User: The target is the antirestriction protein ArdA from Weeksellaceae.

Target sequence: MLYIDCFGISDLNEVIDRINECYVGEYSDDETFVQSLLEETGDIPQNMPSYICIDWESTARNVMYDYSTSNNHYFRSF

Starting antibody Fv, with each chain numbered sequentially: VH: QVQLQESGPGLVKPSETLSLTCTVSGGFINSIYLYWTWIRQSPGKGLEWIGHIYHDGETYYNPSLKSRLTISIDTSKTQFSLKLSSVTAADTAIYYCVRVVKGSSRDIWGQGTMVTVSS VL: DIQMTQSPSSLSASVGDRVTITCQASQDIGGFLNWYQQKPGKAPKLLIYDASRLQTGVPSRFSGSGSGTDFTFTISSLQPEDIATYFCQHVGYSSWAFGGGTKVEIK

Predicted starting complex, target first:
Amino acid sequence: MLYIDCFGISDLNEVIDRINECYVGEYSDDETFVQSLLEETGDIPQNMPSYICIDWESTARNVMYDYSTSNNHYFRSF
Amino acid sequence: QVQLQESGPGLVKPSETLSLTCTVSGGFINSIYLYWTWIRQSPGKGLEWIGHIYHDGETYYNPSLKSRLTISIDTSKTQFSLKLSSVTAADTAIYYCVRVVKGSSRDIWGQGTMVTVSS
Amino acid sequence: DIQMTQSPSSLSASVGDRVTITCQASQDIGGFLNWYQQKPGKAPKLLIYDASRLQTGVPSRFSGSGSGTDFTFTISSLQPEDIATYFCQHVGYSSWAFGGGTKVEIK
């Protein structure tokens, strides 16, 4: 988006490519995003006993160090 | 936890089709956060990106290989595959499959499989 | 297409030496550049991502810097276990590109 003003039409594909690499999706909040991410990447053990409860508020805060959000849209920080 | 293993014939005759399968264990194959990549390395050379496939089936191929290349996902077998047609000796390489987390540094590589193209 | 030019192609240094490897992209790639280590018979292992971020479990003697087109990878004090080939890599949504590699040996 912001890069389009600095590039010609041939550079538009590169700007779109960078946006596509960074854009993750739309989520209602950080915890929802982070839980979905960690479950699908396999970062949460599949055999975790049910009596172990993940503190999703703290977990999301730590994971969001690598991400940013605007209007419920999530991006890789760069 | 998540592991990738390449499989397929180690010897392929010139002009035939090289076919490799990557089996994914301990994880999901059809995730919006992931994409699946093939890389090769010729003996004594650096790494060459072959192509990759996203969860929705969208593929991107190295232009030098695109006319001969198909990458696909089989979710029922938790596998993705590579087909490269009309091979020559230049296609002799170690082939790797790689799982990549989109927007992240967390990639997982298979151990690699040597494919030799020889008559 | 983005091309990565990596130098040197090989180097030899003593234990404890500072080692520097460079990569130059054919066009501005921001910070979307990774560094890998590859030992004989093994798949490449990620050391540095996004130009300068250290991967979990990687010793702090490894570092990276740069943005745009010029990138540097440094081993602050070479150790015997660092004998390997090192590669830079650009990661894009629609394509990847690798540097040609740098073979690092002990004198």

Expert: All structures and binding effects described here come from computation rather than measurement.

User: What does heavy-chain Lys102Ser do?

Expert: It ranks lower than the starting design. In CDR-H3, Lys102 hydrogen-bonds to the backbone of target Asn20 and Tyr23. Serine is probably too short to reach there, although the candidate cannot be placed reliably enough to confirm this.

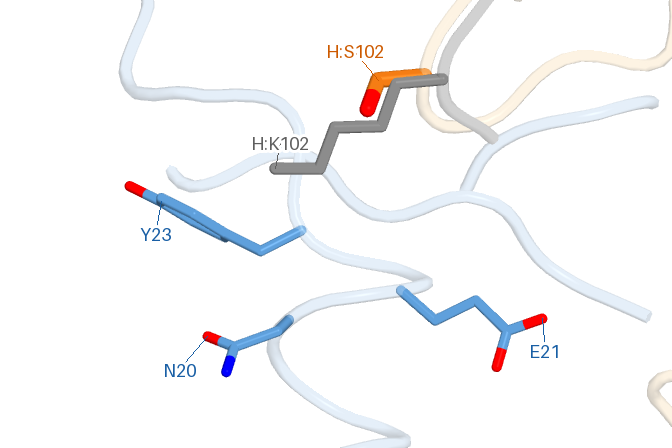
Heavy-chain Lys102Ser near target Asn20, Glu21 and Tyr23, with the old side chain gray, the new one orange and target residues blue. Here and below, any dashes link polar atoms that lie close in one sampled model; only those that persist from model to model count as bonds in the text.

User: What about heavy-chain Ser31Phe with light-chain Asp28Ile/Ser94Leu?

Expert: The modelled interface deteriorates sharply. Originally, heavy-chain Ser31 hydrogen-bonds to target Glu40, light-chain Asp28 forms a salt bridge with target Arg18, and light-chain Ser94 hydrogen-bonds to target Asp17. Hydrophobic side chains cannot supply such bonds, which may explain the drop. No dependable pose emerges, and no single mutation can be blamed.

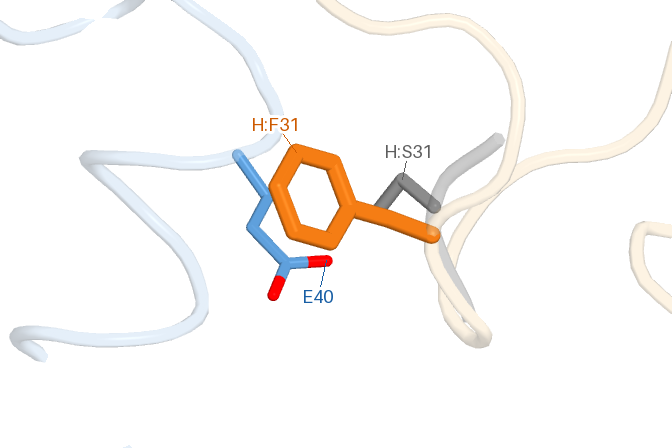
Heavy-chain Ser31Phe beside target Glu40, with the candidate overlaid on the earlier pose.

User: And heavy-chain Gly103Glu with light-chain Gly30Asp/Phe32Glu?

Expert: This candidate ranks far lower, and its placement is uncertain. Both glycines only graze the target, whereas light-chain Phe32 rests against target Arg18, Cys22 and Phe78. Losing that ring while adding negative charge against an acidic protein is plausibly costly, but the effects cannot be separated.

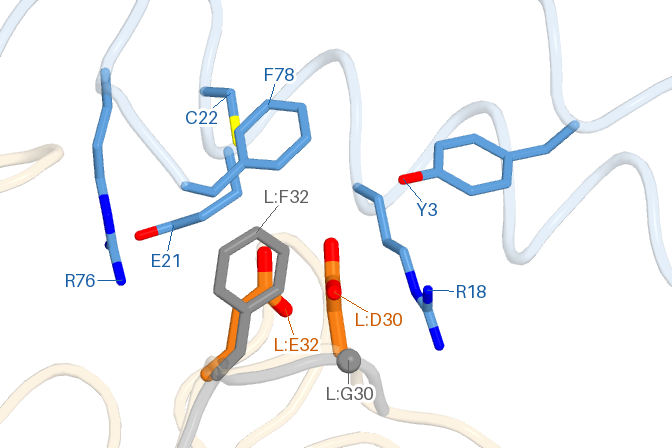
Light-chain Gly30Asp/Phe32Glu overlaid on the earlier pose, near target Arg18, Glu21, Cys22 and Phe78.

User: How does light-chain Asp50Leu fare?

Expert: Its ranking is essentially unchanged. This CDR-L2 position trades a salt bridge with target Arg76 for packing against target Phe78, while heavy-chain Tyr33 gains contact with target Phe33. Gains and losses seem to balance, and the starting design remains the current lead.

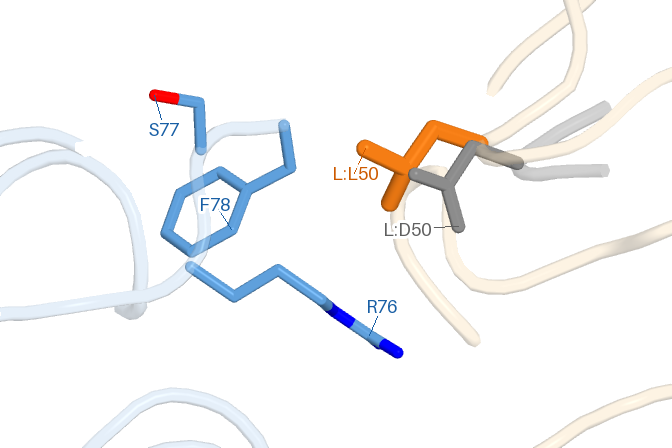
Light-chain Asp50Leu beside target Arg76, Ser77 and Phe78.

User: What happens with light-chain Tyr49Arg?

Expert: The modelled interface improves, making this the current lead. The framework tyrosine hardly reaches target Asp66, but arginine forms a salt bridge with it and hydrogen-bonds to the backbone of target Ser77. Light-chain Arg53 also gains a hydrogen bond to the target Phe78 backbone, and heavy-chain Tyr33 meets target Phe33. These gains apparently outweigh placing a positive charge near target Arg76.

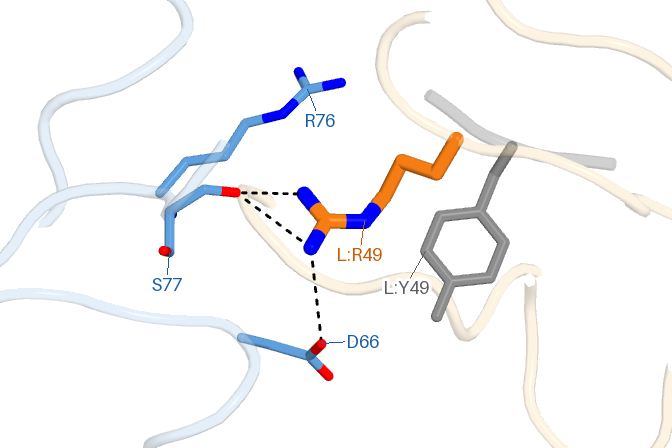
Light-chain Tyr49Arg with target Asp66, Arg76 and Ser77.

User: What about heavy-chain Phe28Met?

Expert: It ranks about level with the current lead and is not kept. Either side chain at this CDR-H1 position lies against target Glu40, suggesting that the contact does not require a ring. Elsewhere, heavy-chain Lys102 gains packing with target Glu21, while light-chain Arg53 loses its bond to the target Phe78 backbone.

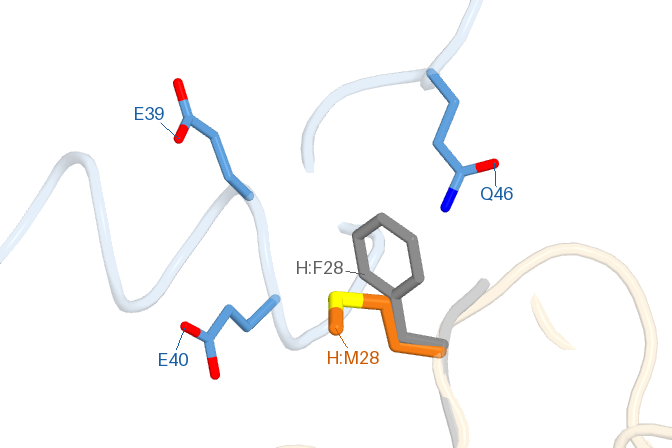
Heavy-chain Phe28Met near target Glu39, Glu40 and Gln46.

User: And heavy-chain Tyr33Gly?

Expert: It underperforms severely in silico. This CDR-H1 tyrosine nestles among target Val24, Tyr27, Phe33, Ser36, Leu37 and Glu40, hydrogen-bonding to Tyr27 and Ser36 within that patch. With glycine, no trustworthy pose is found, probably because there is no side chain left to provide the packing or the bonds.

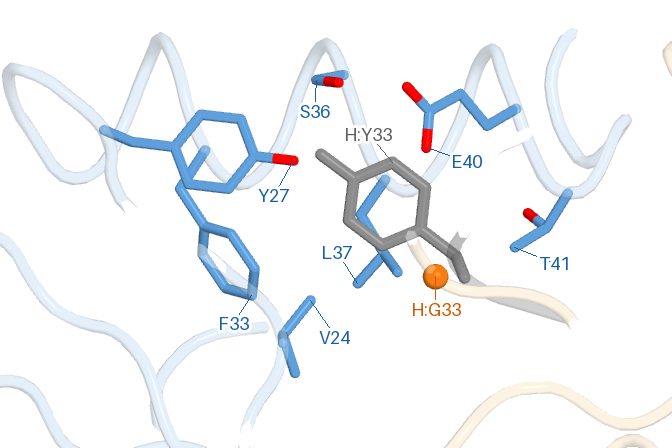
Heavy-chain Tyr33Gly amid target Val24, Tyr27, Phe33, Ser36, Leu37 and Glu40.

User: What does light-chain Gly30Tyr do?

Expert: The ranking hardly moves, so glycine stays. At this CDR-L1 position, glycine skims target Arg18, and the much larger tyrosine still only brushes target Glu14 and Arg18. Backbone hydrogen bonds from light-chain Asp28 to target Arg18 and from light-chain Tyr93 to target Asp17 disappear without an evident penalty.

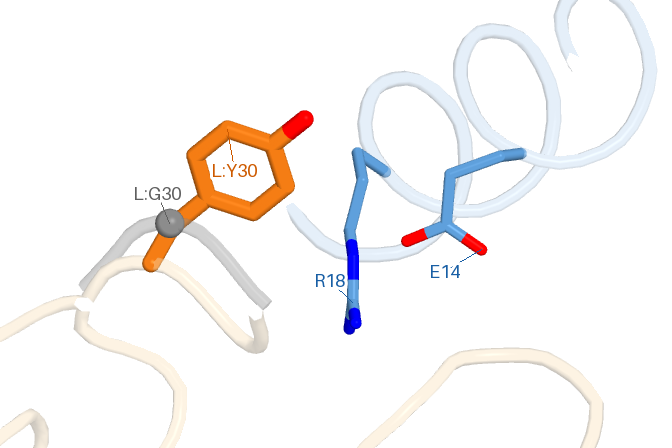
Light-chain Gly30Tyr near target Glu14 and Arg18.

User: How does light-chain Asp50Leu fare with light-chain Arg49 present?

Expert: Here it ranks lower. Asp50 in the current lead already contacts target Phe78 as well as pairing with target Arg76, so leucine surrenders the salt bridge without adding a partner. Light-chain Phe32 also loses packing with target Arg18, and light-chain Tyr93 loses its backbone bond to target Asp17. Arg49 no longer sits close to target Arg76, but that seems insufficient compensation. A mutation tolerated in one background can be costly in another.

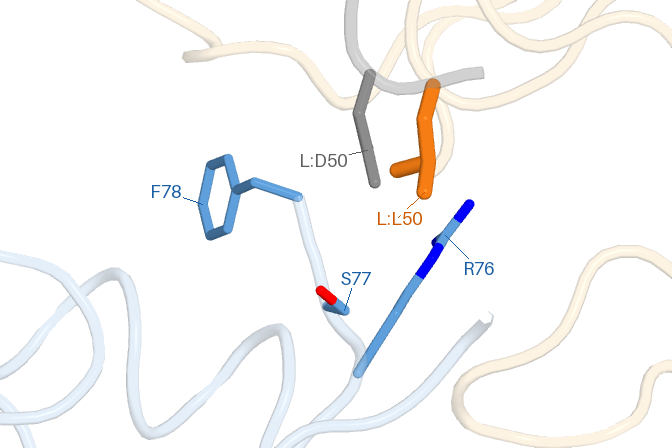
Light-chain Asp50Leu with target Arg76, Ser77 and Phe78.

User: What about light-chain Gly30Ser/Asp50Gly/Ser94Ala?

Expert: The modelled interface deteriorates. Ser30 picks up contact with target Phe78, but Gly50 gives up the salt bridge to target Arg76 and Ala94 loses the hydrogen bonding to target Asp17. Light-chain Phe32 also stops packing against target Arg18 and Glu21. The polar losses are plausible causes, though their individual shares are unknown.

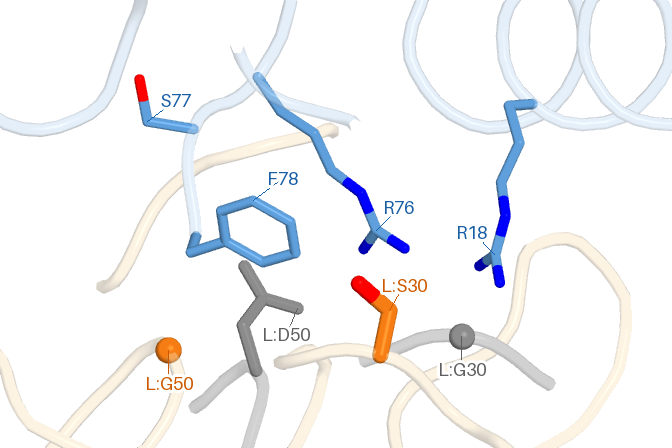
Light-chain Gly30Ser/Asp50Gly near target Arg18, Arg76, Ser77 and Phe78.

User: And light-chain Tyr93Leu?

Expert: This candidate underperforms the current lead in silico. The CDR-L3 tyrosine lies across target Asp17, Asn20 and Glu21, and its backbone hydrogen-bonds to those acidic residues. Leucine retains only the contact with target Asn20, so the ring may help seat the loop on this helix. Further away, the losses include the hydrogen bond from heavy-chain Ser31 to target Glu40.

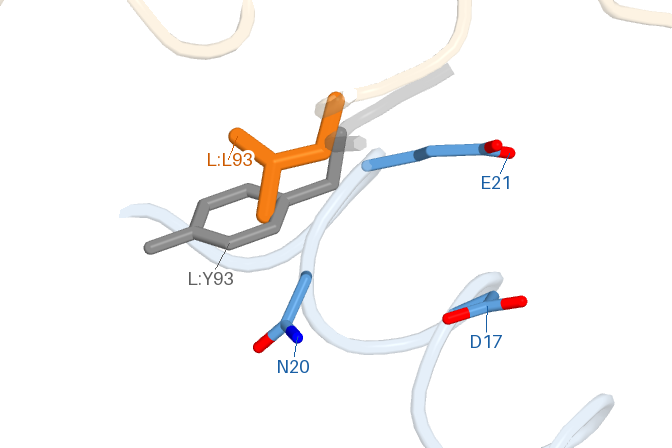
Light-chain Tyr93Leu against target Asp17, Asn20 and Glu21.

User: What happens with heavy-chain Tyr35Lys?

Expert: It ranks higher and joins light-chain Arg49 in the current lead. The CDR-H1 tyrosine makes only marginal contact with target Glu21, whereas lysine forms a salt bridge with it. That pairing appears to outweigh the loss of heavy-chain Tyr33 packing with target Phe33 and of the bond from heavy-chain Lys102 to the target Tyr23 backbone.

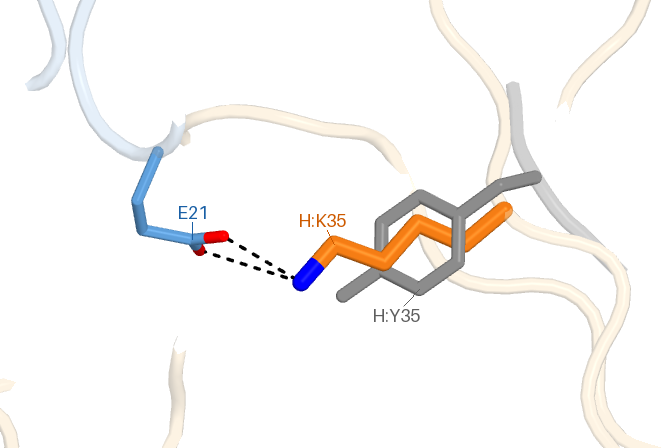
Heavy-chain Tyr35Lys beside target Glu21.

User: What does light-chain Phe32Glu do by itself?

Expert: It ranks far lower. In the current lead, this CDR-L1 ring sits among target Arg18, Glu21, Cys22, Arg76 and Phe78. Glutamate instead touches target Phe7 and forms salt bridges with target Arg18 and Arg76, while light-chain Asp28 loses its own bonds to target Arg18. The new charge pairs seem a poor substitute for broad aromatic packing.

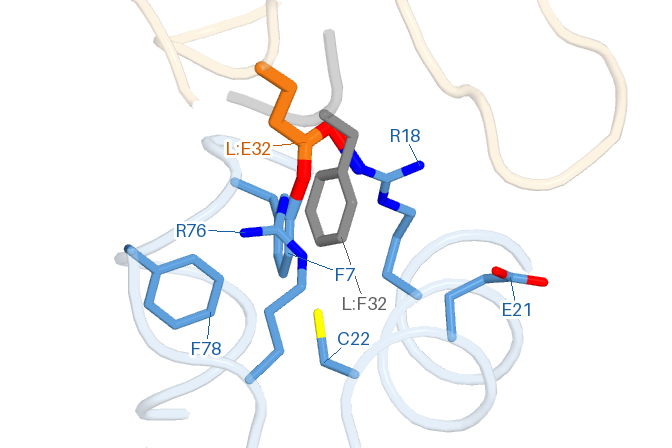
Light-chain Phe32Glu among target Phe7, Arg18, Glu21, Cys22, Arg76 and Phe78.

User: How about heavy-chain Ser104Glu with light-chain Gly30Ser/Arg53Lys?

Expert: The result is roughly a tie, and the current lead stands. Heavy-chain Glu104 preserves serine's hydrogen bond to target Tyr67, while light-chain Ser30 finds no stable partner. Light-chain Lys53 loses arginine's bonds to the backbone of target Tyr65, Ser77 and Phe78 and sits near the like-charged target Arg76. The pose shifts, and new packing by heavy-chain Tyr33, Val101 and Lys102 may offset the losses.

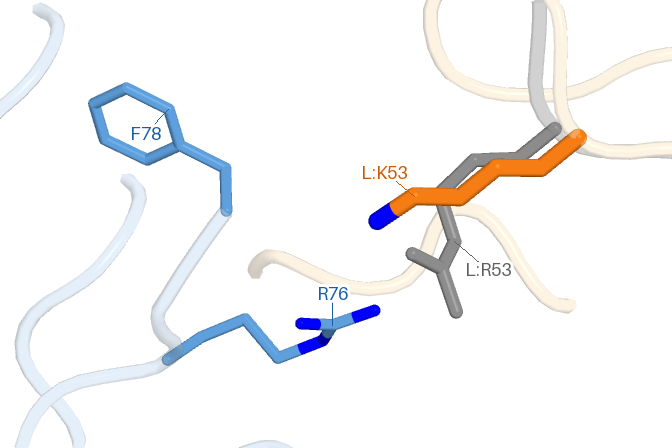
Light-chain Arg53Lys near target Arg76 and Phe78, with the earlier binder overlaid on the new pose.

User: And heavy-chain Leu34Ile/Ser104Lys with light-chain Val91Thr?

Expert: The modelled interface deteriorates greatly. Heavy-chain Ile34 loses leucine's faint contact with target Glu40 and Thr41, and light-chain Thr91 remains as peripheral as valine. Heavy-chain Lys104 gains a salt bridge with target Asp43 and now bonds to target Tyr67 through its own backbone. Light-chain Arg49 and Arg53 lose bonds to the backbone of target Ser77 and Phe78, respectively, but other contacts form. These mixed changes do not explain so large a drop.

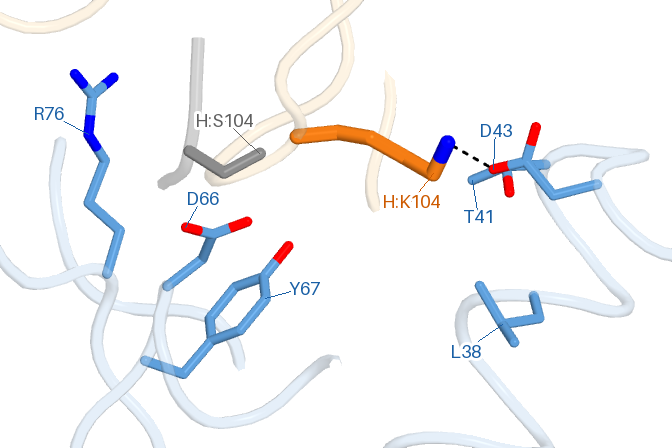
Heavy-chain Ser104Lys near target Asp43, Asp66, Tyr67 and Arg76.

User: What about heavy-chain Ile32Arg/Tyr33His/Ser104Glu?

Expert: It outperforms the current lead in silico and replaces it. Where isoleucine scarcely meets the target, Arg32 lies against target Val24 and Tyr27. His33 preserves tyrosine's hydrogen bonds to target Tyr27 and Ser36 and fits against target Phe33, Leu37 and Glu40. Glu104 keeps the bond to target Tyr67 and adds packing with target Arg76. Heavy-chain Val101 and Lys102 gain contacts, while light-chain Asp28 loses its bonds to target Arg18. Fuller heavy-chain coverage may explain the gain, but no mutation can be credited alone.

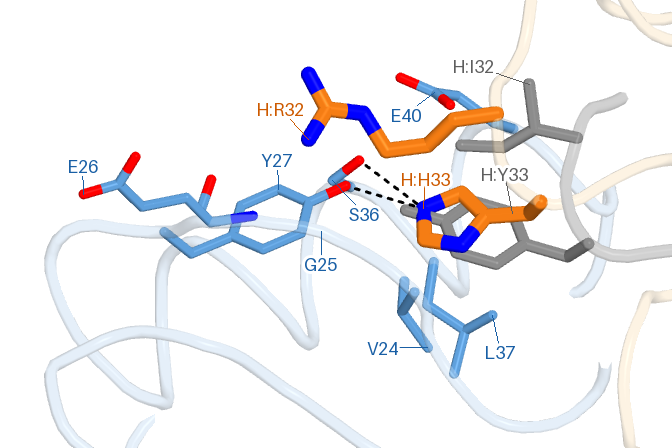
Heavy-chain Ile32Arg/Tyr33His near target Val24, Tyr27, Ser36, Leu37 and Glu40.

User: Which design ranks highest overall?

Expert: The one combining heavy-chain Ile32Arg/Tyr33His/Tyr35Lys/Ser104Glu with light-chain Tyr49Arg. It ranks far higher than the start, and its interface is predicted with confidence.

Final sequence: VH: QVQLQESGPGLVKPSETLSLTCTVSGGFINSRHLKWTWIRQSPGKGLEWIGHIYHDGETYYNPSLKSRLTISIDTSKTQFSLKLSSVTAADTAIYYCVRVVKGESRDIWGQGTMVTVSS VL: DIQMTQSPSSLSASVGDRVTITCQASQDIGGFLNWYQQKPGKAPKLLIRDASRLQTGVPSRFSGSGSGTDFTFTISSLQPEDIATYFCQHVGYSSWAFGGGTKVEIK

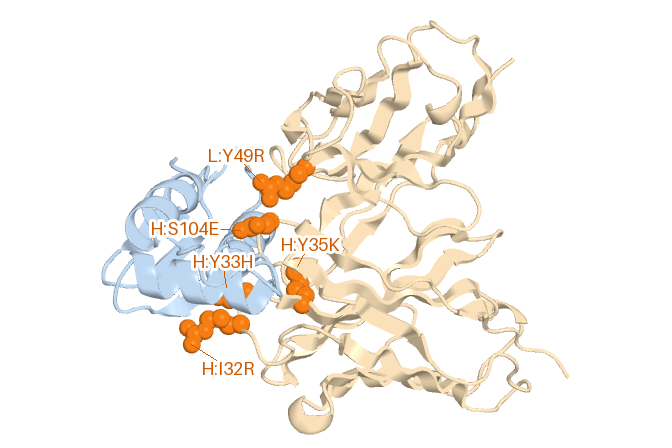
The whole final complex, with the target pale blue, the binder pale orange and side chains that differ from the start as orange spheres.

User: What does this target want from a binder?

Expert: The predictions favor positive side chains placed beside particular acidic residues. Heavy-chain Lys35 pairs with target Glu21, and light-chain Arg49 pairs with target Asp66 when introduced, although light-chain Arg53 holds that salt bridge in the final model.

They also favor rings at the main packing sites: phenylalanine at light-chain 32, tyrosine at light-chain 93, and a hydrogen-bonding ring at heavy-chain 33, either tyrosine or, alongside its companion mutations, histidine. Heavy-chain Lys102 is worth keeping for its reach to the target backbone, as is light-chain Asp50 once Arg49 is beside it. Evidence from combined mutations also points toward hydrogen-bonding serines at heavy-chain 31 and light-chain 94, and serine or glutamate at heavy-chain 104. Heavy-chain 28 and light-chain 30 appear more tolerant.

For predicted binding, avoid removing the central rings, replacing polar contacts wholesale with hydrophobic side chains, or giving up broad packing merely to gain a salt bridge.